# Tuning a minibinder against a Pseudomonas carrier domain-containing protein

Our target is a carrier domain-containing protein from Pseudomonas.

Target sequence: MNRTDIQLYIHSTIEQQLAAQQSDAPHLDLAQLFNCLERLFGVQLDPDRVLRQVSTINDLSRVIQSMTLPDRASA

Starting binder: SEEEEEKAVRIARQAMSEAHEVAQEYQKRKGDEEGQDEVREEAKVIIARFERLKKKYPDSRIAQFELNAAIEYIEYVVSQ

This is the structural model for those sequences.
């Protein structure tokens, strides 16, 4: 899966989370976000470890893509 | 400090809520090119403010990620 597609899915997940709260001041729940992304991409995302490595959605997409490469998935 | 981290995270959460409002305003003006141009210009001001907030709280990894996510989300939406 290319990174542009991964970034699109991340943005869609964020939008869905914010819209689902039906609030005037919805907020991003990072634990819920990472849980959704784990299920969507079939990867393991530990928030503490991930946030030490990435600071942007662009960087997060790069990490997720690397986790779906055959040499990491076959271990 | 722990108190400064809690403040940074609270501010970043409010920034994401503001990003959501910008996205809703942009989508409500679908088909209104001038109205969407106004939202795009406002988004530039809001993004600049979020960039300044990032510099104010450089040690909070959570706030850095949420502020960057808010910026990237606004940029994604208004580019549609």
């Amino acid at each position: 899966m290319n990174r542009t597609d991964i970034q699109l899915y991340i943005h869609s997940t964020i939008e869905q989370q914010l819209a689902a709260q039906q609030s005037d001041a919805p907020h991003l729940d990072l634990a819920q976000l990472f849980n959704c992304l784990e299920r969507l991409f079939g990867v393991q995302l530990d928030p503490d470890r991930v946030l030490r490595q990435v600071s942007t959605i662009n960087d997060l997409s790069r990490v997720i893509q690397s986790m779906t490469l055959p040499d990491r998935a076959s271990a | 400090s722990e108190e400064e981290e809690e403040k940074a995270v609270r501010i970043a959460r409010q920034a994401m809520s503001e990003a959501h409002e910008v996205a809703q305003e942009y989508q409500k003006r679908k088909g209104d090119e001038e109205g969407q141009d106004e939202v795009r210009e406002e988004a530039k001001v809001i993004i600049a403010r979020f960039e300044r907030l990032k510099k104010k709280y450089p040690d909070s990894r959570i706030a850095q990620f949420e502020l960057n996510a808010a910026i990237e989300y606004i940029e994604y939406v208004v580019s549609q």

Every structure and binding outcome we discuss is computed, not measured.

## Trial 1

We begin on binder helix 3 with N68→T + Y73→A. N68 hydrogen-bonds to the backbone of target S55 and rests against S55 and T56, while Y73 leans on target E15.

Taken together, these mutations appear to strongly disfavor predicted binding. No reliable complex emerges, so we have no new contacts to inspect. Both side chains shrink and may no longer reach their partners. The starting sequence remains our working design.

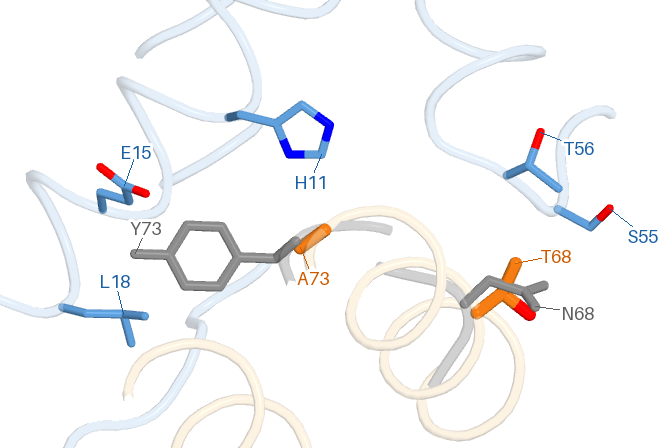
N68→T + Y73→A near target E15, S55 and T56, with old side chains gray, new ones orange and target residues blue. Throughout, dashed lines are the polar contacts of just the one model drawn; some don't hold up in repeat predictions, and the text doesn't count them.

## Trial 2

Next, on the same helix, comes F65→Y + E66→Y. F65 nestles among target L30, L51, V54, S55, T56 and L60, and E66 touches target L30.

This variant looks like a far worse binder in the prediction, and its placement is uncertain. An added hydroxyl may suit that largely greasy pocket poorly, though the second tyrosine could also be responsible. We keep neither.

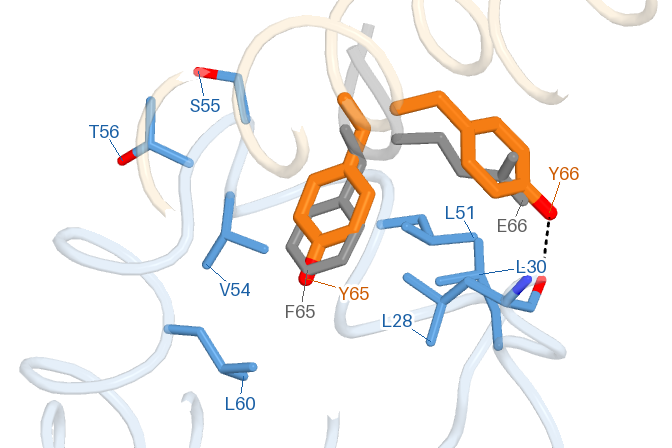
F65→Y + E66→Y among target L28, L30, L51 and V54.

## Trial 3

Consider H20→W + Y76→H. H20, on helix 1, lies against target L18 and P26. Y76, on helix 3, meets target L8 and H11.

Predicted affinity rises, and this becomes the working design. W20 keeps both partners and adds target A19, whereas H76 retains only target H11. Binder S17 also gains a hydrogen bond to the backbone of target A25. Tryptophan's larger ring plausibly buries more nonpolar surface, although we haven't seen it act alone.

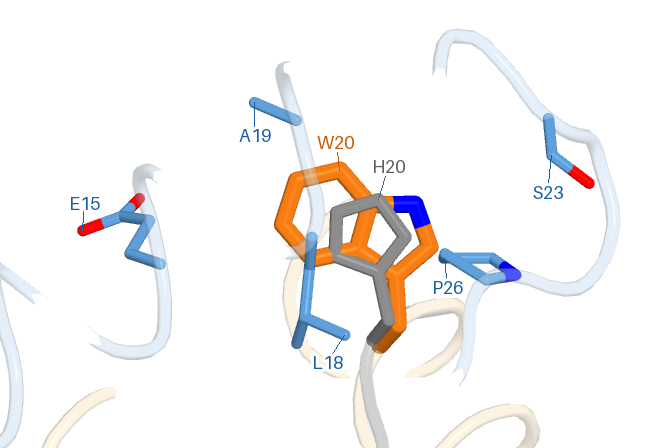
H20→W beside target L18, A19 and P26.

## Trial 4

Now take N68→I + E72→D on helix 3. N68 bonds to the backbone of target S55. E72 lies along target T56 and I57 and hydrogen-bonds to the backbone of I57 and N58.

The change hurts modelled binding, so we set it aside. I68 touches target S55, T56 and I57, but its side chain cannot hydrogen-bond. The shorter D72 still meets target I57 but bonds to H11 instead, and binder F65 shifts its contacts. Losing the bonds to the target's backbone is a likely cost.

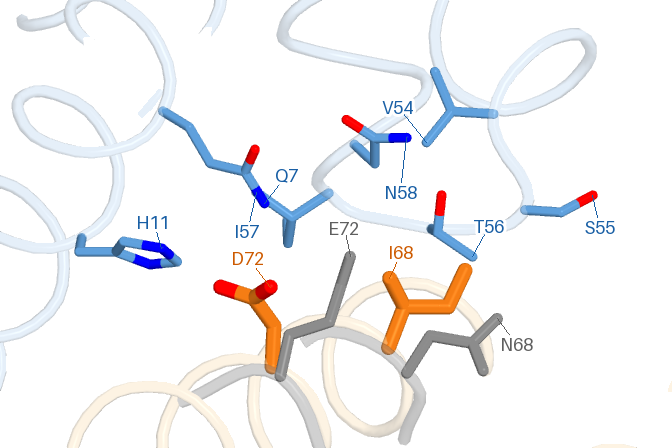
N68→I + E72→D with target H11 and S55 through N58.

## Trial 5

Here we have S17→A + W20→H + R61→D + A70→M. On helix 1, S17 bonds to the backbone of target A25 and P26, and W20 covers target L18, A19 and P26. On helix 3, R61 touches target L51 and R52, while A70 has no steady partner.

As a group, these appear to weaken predicted binding sharply, and none is kept. A17 loses the hydrogen bonds, H20 loses target A19, and D61 and M70 only graze the target. Binder M16 also leaves target L18. Thinner packing may explain the drop, but we cannot single out a mutation.

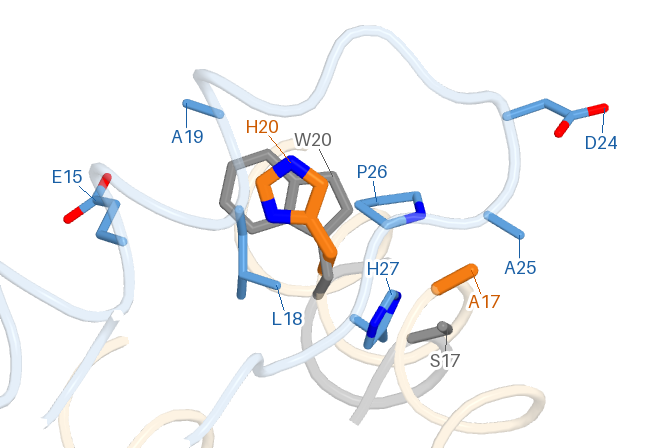
S17→A + W20→H near target L18, A19, A25 and P26.

## Trial 6

This trial combines S17→M + Q64→M + N68→D + E72→Q. Binder S17, N68 and E72 all hydrogen-bond to the target's backbone, while Q64, on helix 3, brushes target S55.

The modelled variant looks much weaker than the working design, which stands. M17 and Q72 touch target A25 and I57 respectively, without hydrogen bonds, and M64 stays peripheral. D68 bonds to the backbone of target I57 in place of S55. Disturbing several polar anchors at once probably outweighs the contacts gained elsewhere.

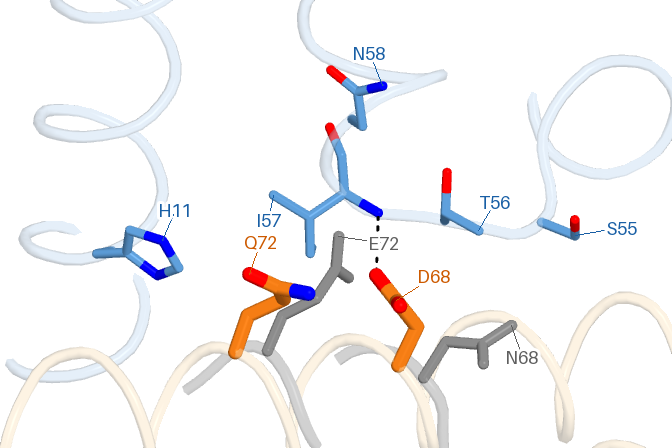
N68→D + E72→Q along target S55, T56, I57 and N58.

## Trial 7

Consider E66→R + E72→P, both on helix 3. E66 rests on target L30, and E72 holds the backbone of target I57 and N58.

Expected affinity falls steeply, with no dependable binding arrangement, and we discard the pair. Proline cannot supply glutamate's side-chain bonds and tends to disrupt helices. That makes it a reasonable suspect, without clearing the arginine.

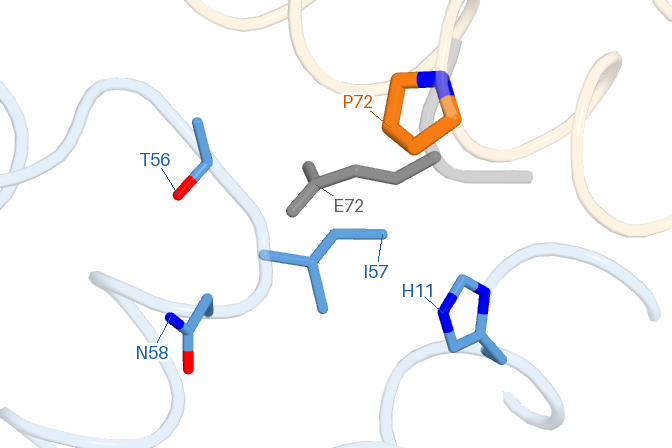
E72→P facing target T56, I57 and N58.

## Trial 8

We turn to R13→Q + S17→A + R61→L + E66→Q. On helix 1, R13 touches target H27, and S17 bonds to the backbone of target A25 and P26. On helix 3, R61 meets target L51 and the like-charged R52, and E66 meets target L30.

The change helps predicted binding, and all four mutations enter the working design. Q13 and L61 keep their predecessors' partners, while A17 simply rests on target A25. Q66 keeps target L30 and adds a hydrogen bond to the backbone of L28. That bond, or having less charge beside the target's leucines, may contribute, but we cannot divide the credit.

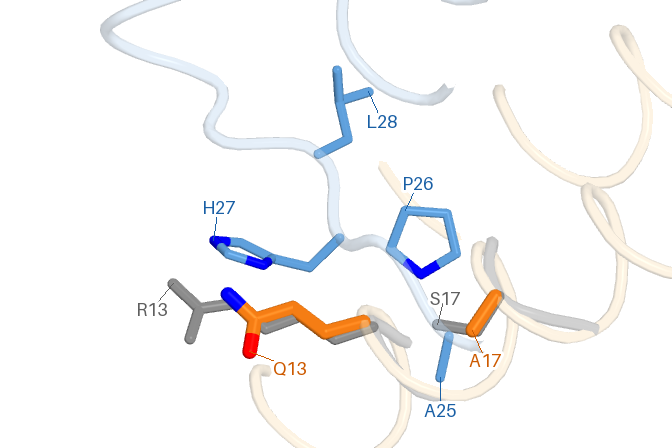
R13→Q + S17→A beside target A25, P26, H27 and L28.

## Trial 9

Next is Q27→R + Q66→L. Q27, on helix 1, hydrogen-bonds to target E15. Q66 has the contacts we just saw, with target L28 and L30.

Taken as a pair, these appear to favor binding in the model, so we carry both forward. R27 forms a salt bridge with target E15, and L66 trades the hydrogen bond for packing against target L28 and L30. Meanwhile binder Q13 picks up the backbone of target L28. Pairing opposite charges and matching leucine to leucines could both help.

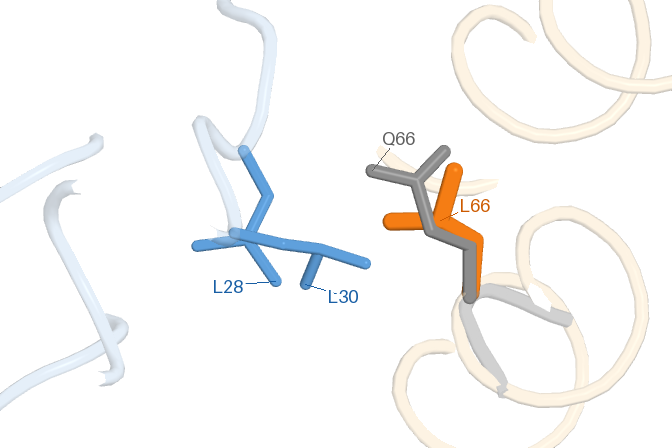
Q66→L next to target L28 and L30.

## Trial 10

On helix 3, we try F65→L + E72→K. F65 now sits among target L30, F34, L51, S55, T56 and I57, and E72 still bonds to the backbone of target I57 and N58.

This variant is predicted to be a far poorer binder, with no trustworthy docking, and is dropped. Leucine may underfill the pocket, and lysine cannot accept hydrogen bonds from backbone amides. Either could account for the loss.

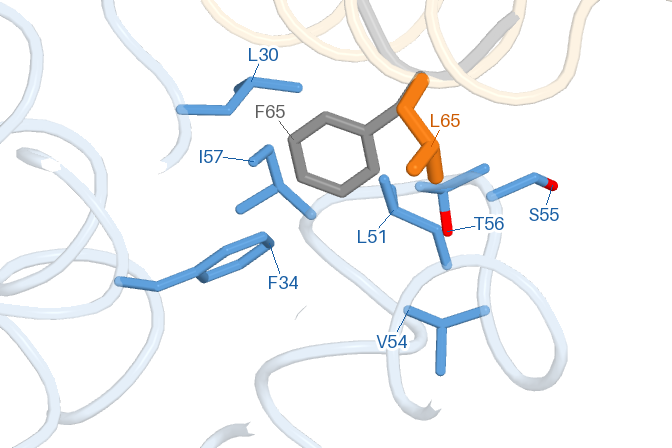
F65→L, overlaid on the working design's pose, among target L30, F34, L51 and I57.

## Trial 11

Consider L61→M + Q64→D, early in helix 3. L61 contacts target L51 and R52, while Q64 hardly reaches target S55.

Computed affinity is about the same, so the working design stays. M61 keeps only target R52, and D64 remains marginal. Both positions seem to lie at a forgiving edge of the interface.

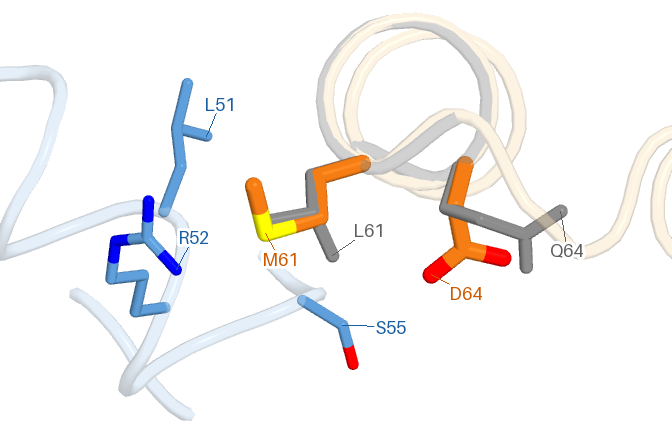
L61→M + Q64→D near target L51, R52 and S55.

## Trial 12

Now comes R27→Q + H76→F. R27 makes the salt bridge from helix 1 to target E15, and H76, on helix 3, touches target H11.

The change is predicted to hurt binding, and we pass on it. F76 reaches target L8 as well as H11, but Q27 offers target E15 only a hydrogen bond, and binder Y73 loses contact with that glutamate. The missing salt bridge is the likelier cause, though it isn't isolated.

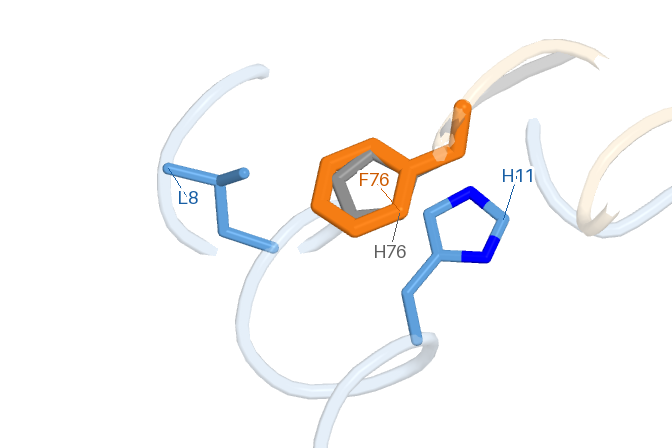
H76→F beside target L8 and H11.

## Trial 13

L61→R + H76→Y restores two starting residues on helix 3. L61 lies against target L51 and R52, and H76 against target H11.

Together, these appear neutral for predicted binding, and we retain L61 and H76. R61 touches only target R52, while Y76 regains target L8. Unless their effects cancel, this suggests that the gains in trials 3 and 8 come mostly from the accompanying mutations.

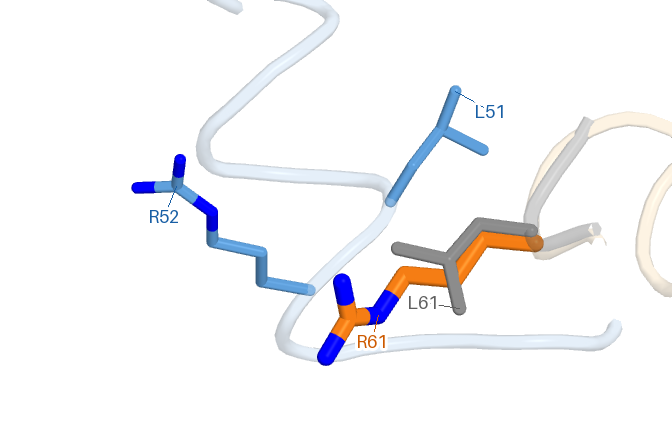
L61→R beside target L51 and R52.

## Trial 14

Let's look at A17→V + I62→Y. A17, on helix 1, rests on target A25. I62, on helix 3, skims target L30 and L51.

The modelled variant looks like a much worse binder, and we leave it behind. Y62 engages both leucines more fully, V17 moves to target P26, and binder W20 loses a contact with target E15. These contacts don't readily explain so large a drop. Perhaps the extra bulk disturbs how the helices sit.

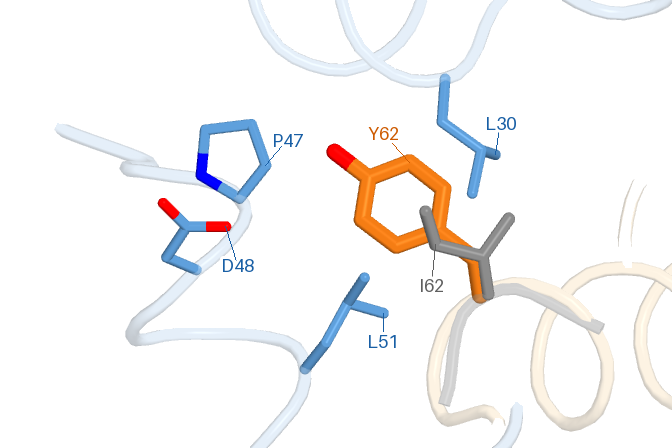
I62→Y near target L30, P47, D48 and L51.

## Trial 15

Consider F65→I + N68→V on helix 3. F65 occupies the pocket lined by target L30, F34 and L51, and N68 bonds to the backbone of target S55.

Predicted affinity is greatly lowered, no convincing complex forms, and the working design stands. The pair removes an aromatic ring and a hydrogen-bonding amide. It also introduces beta-branched residues, which helices accommodate less readily. Any of these might matter.

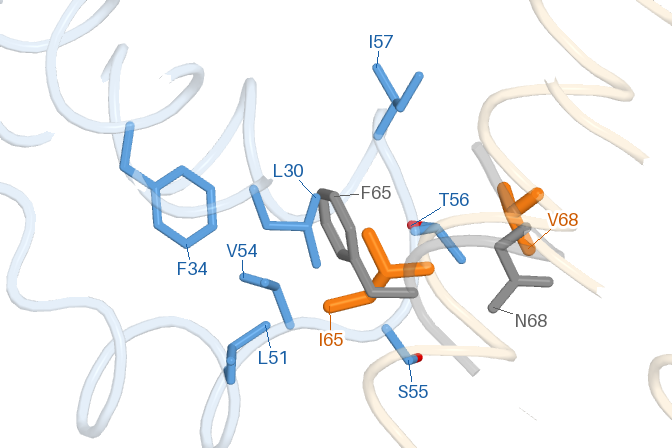
F65→I + N68→V among target L30, F34, L51 and S55.

## Trial 16

We move to M16→A + E72→Q. M16 reaches from helix 1 to target L18 and L28. E72 contacts target T56 and I57 and bonds to the backbone of I57 and N58.

The change badly hurts computed binding and isn't adopted. A16 retains only target L28, and binder W20 slips off target P26. Q72 loses target T56 but keeps both backbone bonds this time, so suspicion leans toward the missing methionine packing.

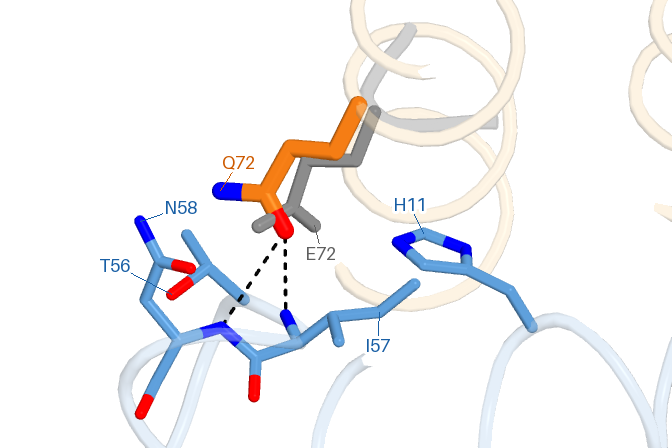
E72→Q with target H11, T56, I57 and N58.

## Trial 17

Here is R27→I + I62→L + N68→K + Y73→I, spanning helices 1 and 3. R27 and Y73 both engage target E15, I62 grazes target L30 and L51, and N68 bonds to the backbone of target S55.

Collectively, these appear to disfavor predicted binding heavily, leaving the binder without a clear position, and we keep none. Removing the salt bridge and the asparagine anchor together is a plausible reason.

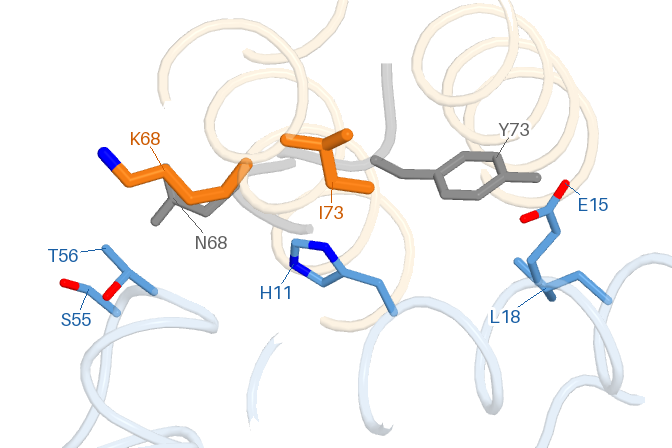
N68→K + Y73→I near target E15, L18, S55 and T56.

## Trial 18

Take I62→V + E72→N on helix 3. I62 lightly contacts target L30 and L51, and E72 bonds to the backbone of target I57 and N58.

In the prediction, this variant looks neither better nor worse than the working design, which we keep. V62 stays marginal, and N72 preserves the packing and backbone bond with target I57. So a suitably placed hydrogen bond may matter more here than negative charge.

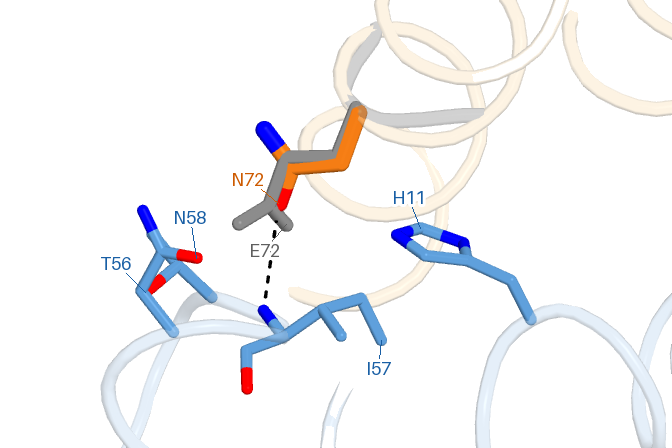
E72→N facing target T56, I57 and N58.

## What this target wants

The best design comes from trial 9 and is predicted to bind far better than the start, with a confidently modelled interface. It carries R13→Q + S17→A + H20→W + Q27→R + R61→L + E66→L + Y76→H.

Final binder: SEEEEEKAVRIAQQAMAEAWEVAQEYRKRKGDEEGQDEVREEAKVIIARFERLKKKYPDSLIAQFLLNAAIEYIEHVVSQ

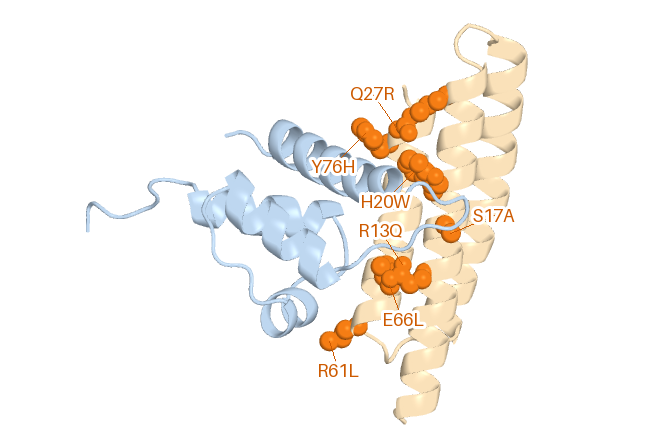
The whole final complex, with the target pale blue, the binder pale orange and side chains that differ from the start as orange spheres.

Because the mutations come in groups, our lessons about single positions are inferences. On binder helix 1, the predictions favor substantial nonpolar side chains, M16 and W20, around target L18, and a positive R27 opposite target E15. Binder Q13 supplies a backbone hydrogen bond, and position 17 stays small.

On helix 3, they favor phenylalanine at 65 in the pocket around target L30, F34 and L51, with leucine at 66 against target L28 and L30. Binder N68 and E72 anchor the target's backbone from S55 to N58, and asparagine can serve at 72. Y73 stays against target E15, while binder positions 61, 64 and 76 seem more tolerant.

The predictions argue against replacing F65 or N68, shrinking M16 or Y73, giving up the backbone bonding at 72, or enlarging binder positions 17 and 62 together.